Designing a minibinder against a DUF4352 domain-containing protein

The target is a DUF4352 domain-containing protein from an uncultured Acetatifactor species, and the sequence used here may represent just one of its domains.

Target sequence: MKIPRSYEEPQEETKDKYHVGDTWENKTLRMTYTSCYEFTEYNQYNAPADGNKIICAEFEFENIGSSDTTVMYTDFHGYADGYEVNQSYAPDGTGMDFSVKMSAGRKGTGKVAFEVPEGAQEIEIEFSPNFWTSENVIFVYE

The binder is a helical miniprotein of 89 residues.

Starting design: MSLDEKVVAFADRVIEIADKSGGFLGLSDEQIREFIREARSLLKEANPNIDPEILDRLVEELEKLMRKGADPRRFAALLVAQAEWLKRQ

Structure prediction before any mutation:
């Protein structure tokens, strides 16, 4: 049985979760979740607090629309066991880092990082591509 | 002094002053604006050709951390990461 996604009847349940290798797209952006891993090469400012670890997720982007688009690190939010966690500003290794600007038809890559408790069982990365449409995409860290 | 050394020295000074002030929320508006001007200058030095709109957004995120009273060490981590990213652009 298909669980409907209706603009006129939004549901609370999380229906679509994306795993490494999966591709999501809307009318303007195609996004592939390419890898995830624990990051351990800290600088003096970004080491995790005791009892925490840093996880990293990597993506490939393609602008499939007709105008410029930008993906920024602030479009991503992390959750550990349902609680929002802070982004980590992992050095040099964050790839996408802070802005990926793509004219129509262009591709980009990037990554984001989050500080999560070492014992977290359910870690999710939410991407919010458009302020105006509540389109939220969930990527599973595993 | 190299840019890397300037960035670290500035980040360490921000942490010291904020810690003595009871965190970022203990800073005056004038102190915050002065720190943000200095941060912008360092980021511009890291990449003088960066799109001004992108620089503005990077600086806005630094200012948000201060005005929300975030841990000064998160500000330092973000600034260092932004400077490193800009050098590679």
């Amino acid at each position: 049985m298909k669980i409907p996604r209706s603009y006129e009847e939004p549901q609370e349940e999380t229906k679509d979760k994306y795993h490494v290798g999966d591709t999501w797209e809307n009318k303007t952006l195609r996004m592939t979740y390419t890898s995830c891993y624990e990051f351990t090469e800290y600088n003096q400012y970004n080491a995790p607090a005791d009892g925490n670890k840093i996880i990293c997720a990597e993506f490939e982007f393609e602008n499939i629309g007709s105008s410029d688009t930008t993906v920024m690190y602030t479009d991503f939010h992390g959750y550990a066991d349902g609680y929002e966690v802070n982004q980590s500003y992992a050095p040099d290794g964050t790839g996408m880092d802070f802005s990926v600007k793509m004219s129509a038809g262009r591709k980009g890559t990037g990554k984001v990082a989050f500080e999560v408790p070492e014992g977290a069982q359910e870690i999710e990365i939410e991407f919010s591509p458009n302020f105006w449409t509540s389109e939220n995409v969930i990527f599973v860290y595993e | 002094m190299s840019l890397d050394e300037k960035v670290v020295a500035f980040a360490d000074r921000v942490i010291e002053i904020a810690d003595k002030s009871g965190g970022f929320l203990g800073l005056s508006d004038e102190q915050i604006r002065e720190f943000i001007r200095e941060a912008r200058s360092l980021l511009k030095e890291a990449n003088p050709n960066i799109d001004p709109e992108i620089l503005d957004r990077l600086v806005e995120e630094l200012e948000k951390l201060m005005r929300k009273g975030a841990d000064p060490r998160r500000f330092a981590a973000l600034l260092v990461a932004q400077a490193e990213w800009l050098k590679r652009q």

The site on the target is mostly loop. It takes in Gln44 to Asn46 and a longer stretch running from Asn86 through Tyr89 to Phe98, along with the strand residues Met72 and Ser99 and the helical residues Tyr73 and Thr74. In the starting design, helices 1 and 4 of the binder meet the target's Tyr45, helix 4 continues across Tyr89 and Phe98, and helix 3 lies against Met72 to Thr74 as well as Phe98 and Ser99.

All structures and binding effects described here come from prediction, not from experiments at the bench. Each variant is built on the running best and compared with it.

1. A76L, applied to the starting design, yields a looser predicted binder. Ala76 on helix 4 rests against the target's Tyr45, whereas leucine finds no stable partner. The binder's Asp12 also loses its hydrogen bond to Tyr45 and Ile15 comes off the ring, suggesting that the extra bulk unseats the tyrosine.

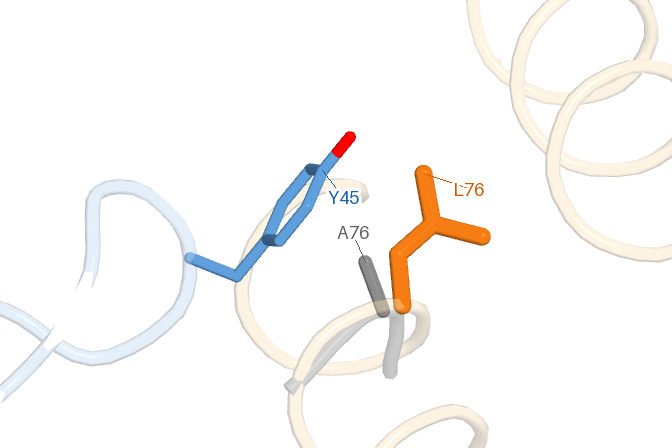
A76L beside the target's Tyr45, with the old side chain in gray, the new one in orange and target residues in blue. Throughout, dashed lines are the polar contacts of just the one model drawn; the text goes by what most predictions agree on, which may be fewer bonds.

2. A change is made to the binder: E61A. The computed outcome is a decline in binding. Glu61 on helix 3 lies against the target's Tyr73 and Thr74, while alanine only grazes Tyr73. Helix 4 also gives up some contact with the target's Tyr89 and Asn46. Alanine is probably too short to cover this edge of the site.

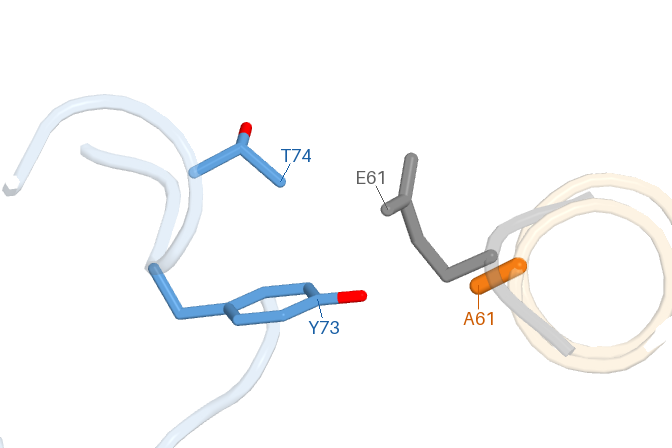
E61A with the target's Tyr73 and Thr74.

3. What the V80P variant does to predicted binding is reduce it sharply. Val80 leans on the target's Tyr45, and proline does not hold that contact. Proline also lacks the amide hydrogen a helix needs, and a distorted helix 4 would explain why the binder's Arg74 and Ala81 both lose packing against the target's Tyr89.

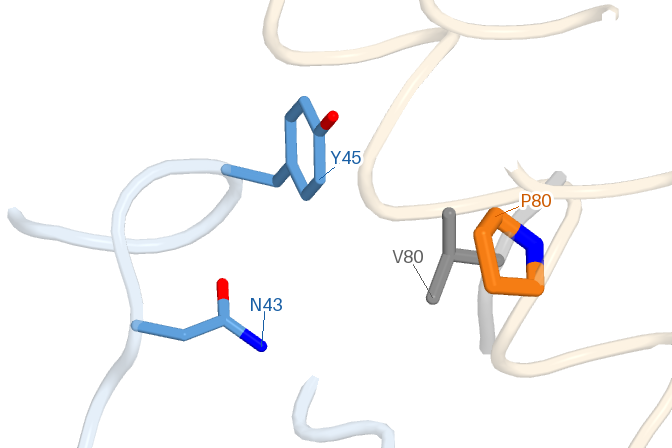
V80P with the target's Asn43 and Tyr45.

4. D12G on the target: probable severe impairment, according to the prediction. Asp12 on helix 1 hydrogen-bonds to the target's Tyr45, and with glycine the binder can no longer be placed reliably. Losing the carboxylate is a likely cause, though glycine may also loosen the helix.

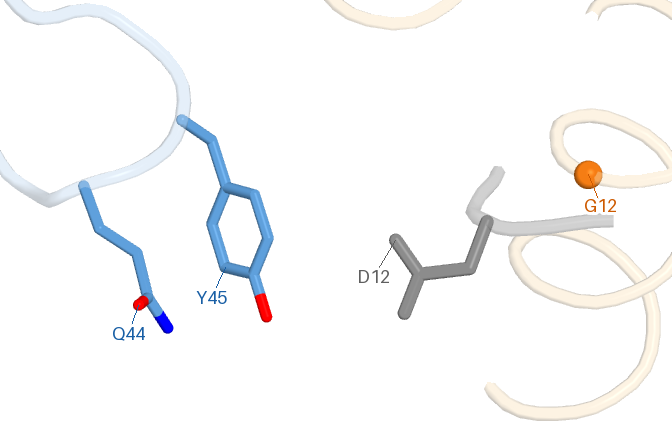
D12G with the target's Gln44 and Tyr45.

5. Predicted affinity following Q82L turns out higher. Both side chains sit against the target's Phe98 from helix 4, but leucine offers the ring a wholly nonpolar surface in place of an amide. That plausibly outweighs the contacts shed by the binder's Leu58 (with Phe98) and Ala77 (with Asn46 and Tyr89). Q82L is carried forward.

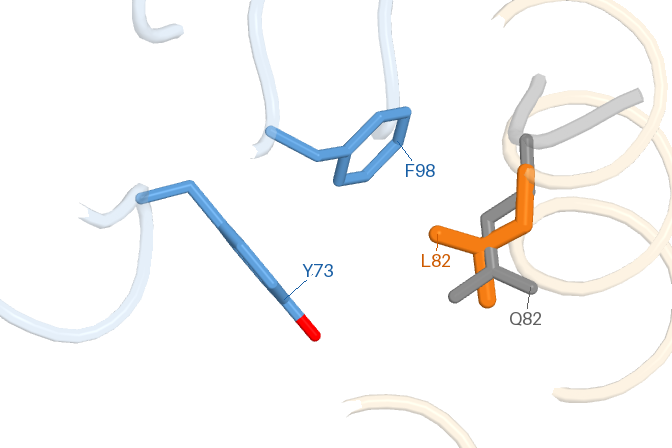
Q82L with the target's Tyr73 and Phe98.

6. Taken alone, the L78I variant may well bind less tightly than the running best in the model. Leu78 on helix 4 bridges the target's Tyr89 and Phe98, while isoleucine keeps only Tyr89. The two are equally large and greasy, so shape is the likely issue: isoleucine branches closer to the backbone.

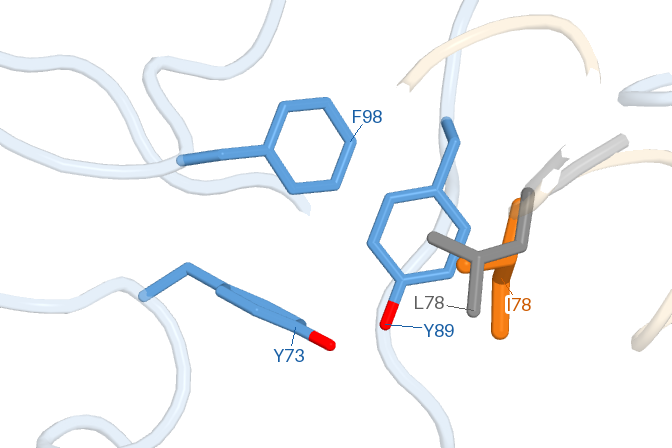
L78I with the target's Tyr73, Tyr89 and Phe98.

7. A11D/E61A yields a much looser predicted binder. Beforehand, Ala11 on helix 1 skims the target's Tyr45 and Glu61 rests on the target's Thr74; afterwards there is no trustworthy model of the complex. E61A was already unfavorable on the starting design, and a new carboxylate next to the binder's Asp12 may compound the damage, but A11D is not tested alone.

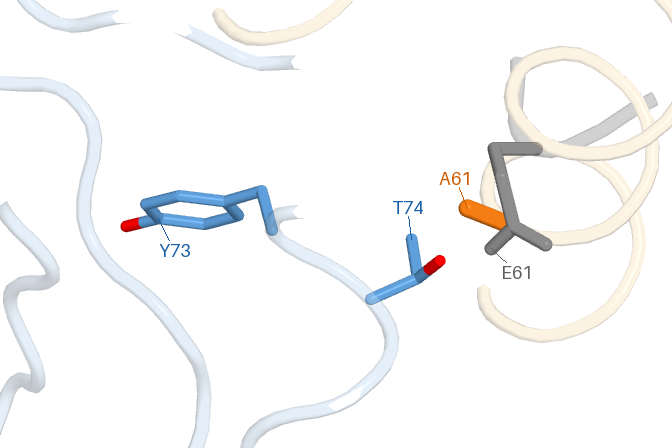
The E61A mutation of this pair, with the target's Tyr73 and Thr74.

8. The binder receives E61W, and the computed outcome is a steep decline. Where glutamate contacts the target's Thr74, tryptophan spreads over Tyr73, Thr74, Tyr89 and Phe98, and the binder's Trp85 picks up the target's Asp97. However, the binder's Arg74 loses its hydrogen bond to the backbone of the target's Gln87. The indole may be wedging the partners out of register; a broader footprint need not mean a better fit.

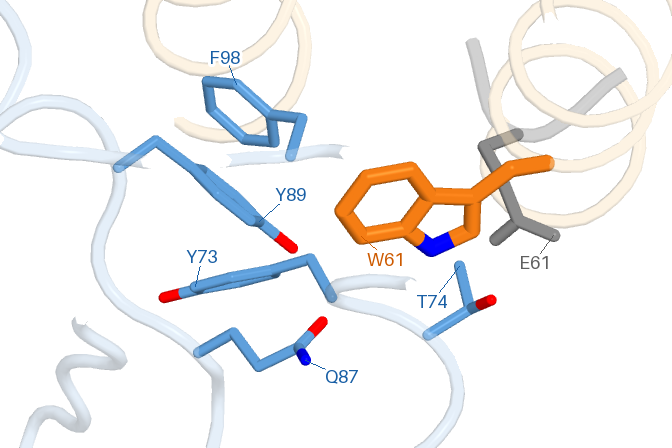
E61W with the target's Tyr73, Thr74, Gln87, Tyr89 and Phe98.

9. What R74L/W85M does to modelled binding is reduce it drastically. The binder's Arg74 lies along the target's Asn86 and hydrogen-bonds to Tyr89 and the Gln87 backbone, while Trp85, further along helix 4, covers Phe98 and Ser99. The double mutant has no dependable binding mode. Leucine cannot make those hydrogen bonds and methionine lacks the broad flat face, so either could be responsible.

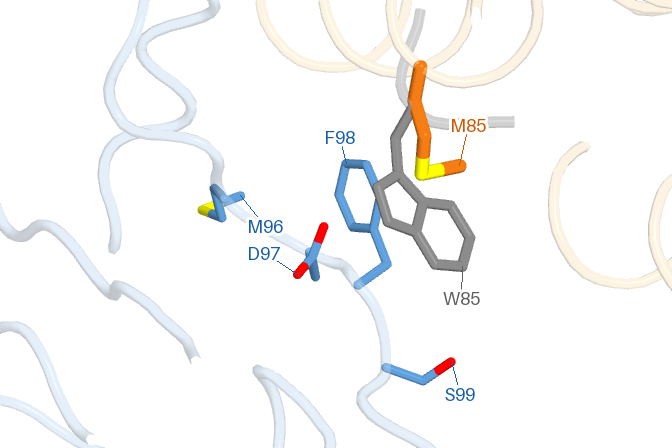
The W85M mutation of this pair, with the target's Met96, Asp97, Phe98 and Ser99.

10. V8H/R73K on the target: probable improvement, as computed. Val8 on helix 1 only brushes the target's Tyr45, whereas histidine settles against it. At binder position 73, arginine grazes Tyr45, and lysine is similarly peripheral, just reaching Gln44 and Tyr45. The binder's Ala77 also regains the target's Tyr89. A ring against the tyrosine is an attractive explanation, but the mutations come together and both are carried forward.

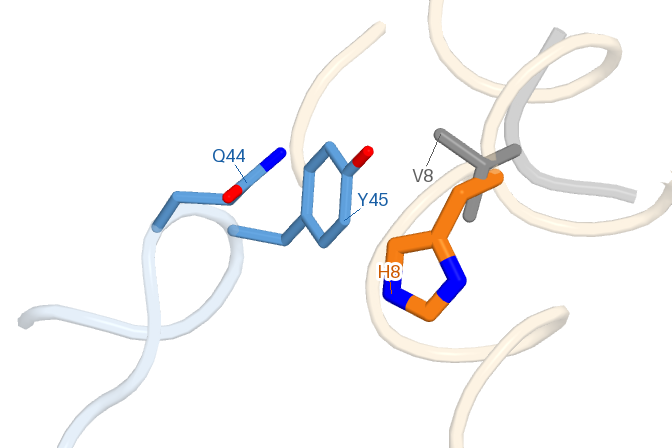
The V8H mutation of this pair, with the target's Gln44 and Tyr45.

11. Predicted affinity following A77I turns out lower. Ala77 on helix 4 touches the target's Tyr45 and Tyr89, and isoleucine retains only Tyr89. The binder's His8 and Ala76 lose Tyr45 too, and the Asp12 hydrogen bond breaks. As at position 76, a larger side chain seems to push the tyrosine from its seat.

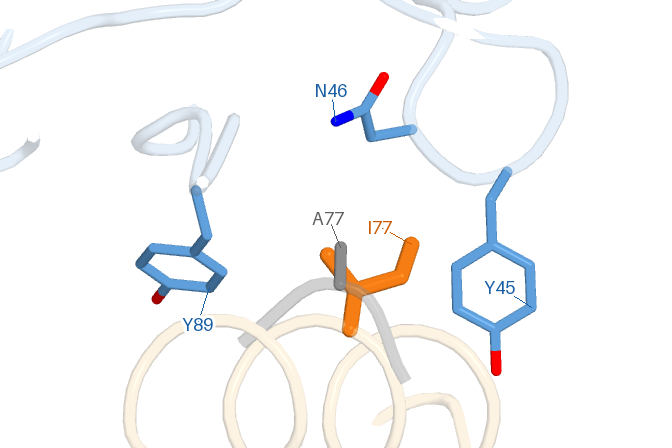
A77I with the target's Tyr45, Asn46 and Tyr89.

12. The A76M/W85N variant is predicted to bind far less tightly than the running best. Methionine keeps alanine's contact with the target's Tyr45, but the binder's Asp12 loses its hydrogen bond, as it did with leucine here. Asn85 stays on the target's Phe98 and hydrogen-bonds to the Met96 backbone, yet gives up tryptophan's contact with Ser99. Either mutation, or both, could account for the drop.

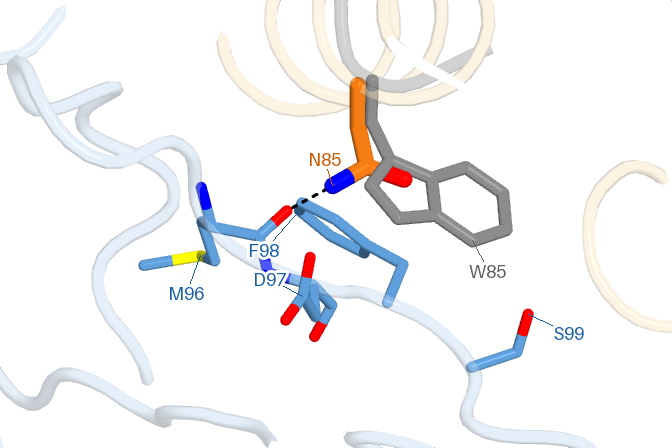
The W85N mutation of this pair, with the target's Met96, Asp97, Phe98 and Ser99.

13. A81M/W85T yields a looser binder in the prediction. Ala81 on helix 4 sits against the target's Tyr89 and Phe98, and methionine trades Phe98 for Met96. Thr85, like asparagine, bonds to the Met96 backbone and keeps Phe98 but not Ser99. The binder's Leu58 and Leu86 move onto Phe98 as Leu78 leaves it, and Ala11 gains Tyr45. The rearranged packing apparently fits less well, though the blame cannot be divided.

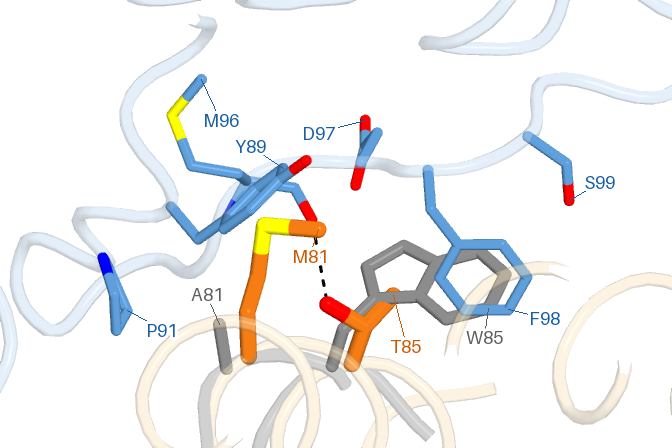
A81M/W85T with the target's Tyr89, Pro91, Met96, Asp97, Phe98 and Ser99.

14. Helix 3 is changed by L58F/E61D. The computed outcome is essentially no change. Phenylalanine presses against the target's Met72, Tyr73 and Phe98, which leucine only skirts. Asp61 swaps glutamate's contact with the target's Thr74 for packing and a hydrogen bond with Tyr73, a ring the binder's Leu78 now reaches too. The contacts do not explain why nothing is gained, and the running best stands.

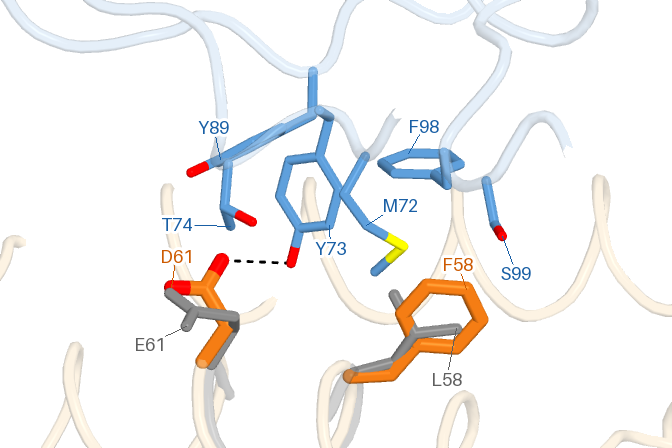
L58F/E61D with the target's Met72, Tyr73, Thr74, Tyr89, Phe98 and Ser99.

15. What K73A does to expected binding is reduce it. The binder's Lys73 makes only glancing contact with the target's Gln44 and Tyr45, and alanine makes none that lasts. Packing on the target's Tyr89 shifts from the binder's Ala77 to Arg74. These modest changes explain little; lysine's length or charge may help at the rim.

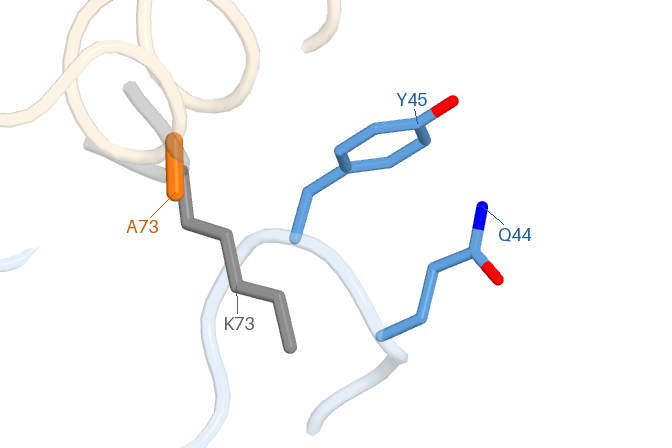
K73A with the target's Gln44 and Tyr45.

16. V80Y on the target: probable impairment in the model. Valine's contact with the target's Tyr45 gives way to a slight touch on Asn43 and Tyr45. The binder's Asp12 loses its hydrogen bond, and Arg74 replaces Ala77 against the target's Tyr89. The ring is probably too large for the space valine fills.

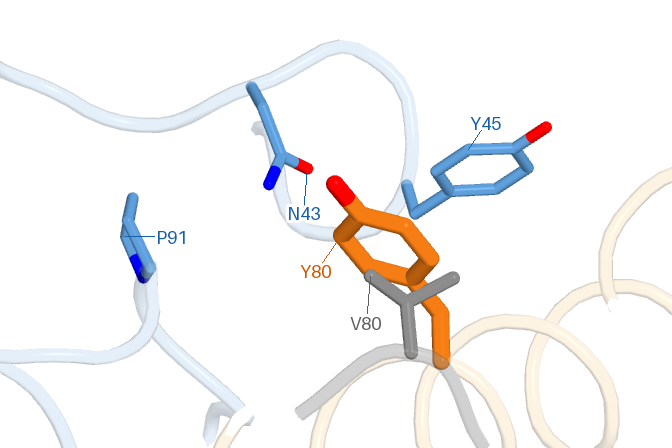
V80Y with the target's Asn43, Tyr45 and Pro91.

17. Predicted affinity following I54L turns out higher. Ile54 on helix 3 makes only marginal contact with the target's Thr70, Met72 and Ser99, while leucine rests properly on Ser99. The binder's Arg57 gains a hydrogen bond to the target's Thr74, although the binder's Asp51 loses a salt bridge to the target's Lys101. Leucine's shape may let helix 3 seat better, and I54L is kept.

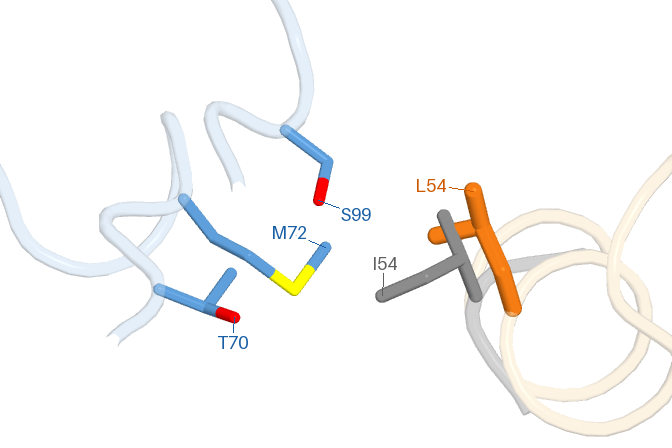
I54L with the target's Thr70, Met72 and Ser99.

The best design overall carries V8H/I54L/R73K/Q82L. It is predicted to bind far better than the starting design, with a confidently modelled interface.

Final design: MSLDEKVHAFADRVIEIADKSGGFLGLSDEQIREFIREARSLLKEANPNIDPELLDRLVEELEKLMRKGADPKRFAALLVALAEWLKRQ

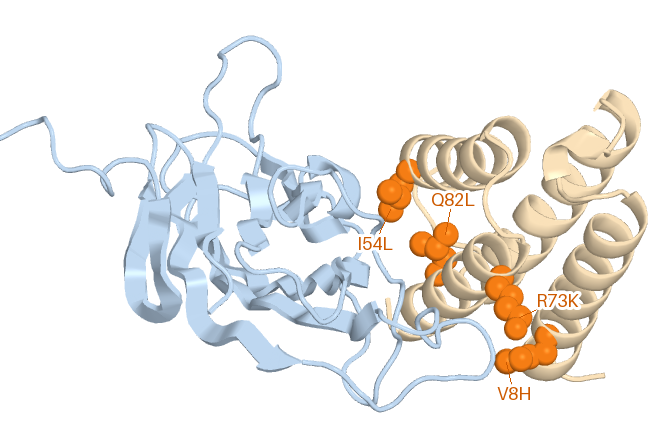
The whole final complex, with the target in pale blue, the binder in pale orange and side chains that differ from the start as orange spheres.

The predictions favor a binder that fits closely around the target's Tyr45, Tyr89 and Phe98. For Tyr45, that means a hydrogen bond from Asp12, packing from His8, Ala11 and Ile15, and compact side chains on helix 4: Ala76, Ala77 and Val80. A long, basic residue at binder position 73 is preferred to alanine. Across Tyr89 and Phe98, the favored binder surface is nonpolar, made of Leu78, Ala81, Leu82 and Trp85, with Arg74 hydrogen-bonding to Tyr89. On helix 3, the models favor leucine at 54, Arg57 reaching the target's Thr74, and an acidic residue of moderate size at 61.

They disfavor added bulk at binder positions 76, 77 and 80, proline at 80, glycine at 12, isoleucine at 78, and alanine or tryptophan at 61. Every variant replacing Trp85 also scores as a weaker predicted binder, although each carries a second mutation.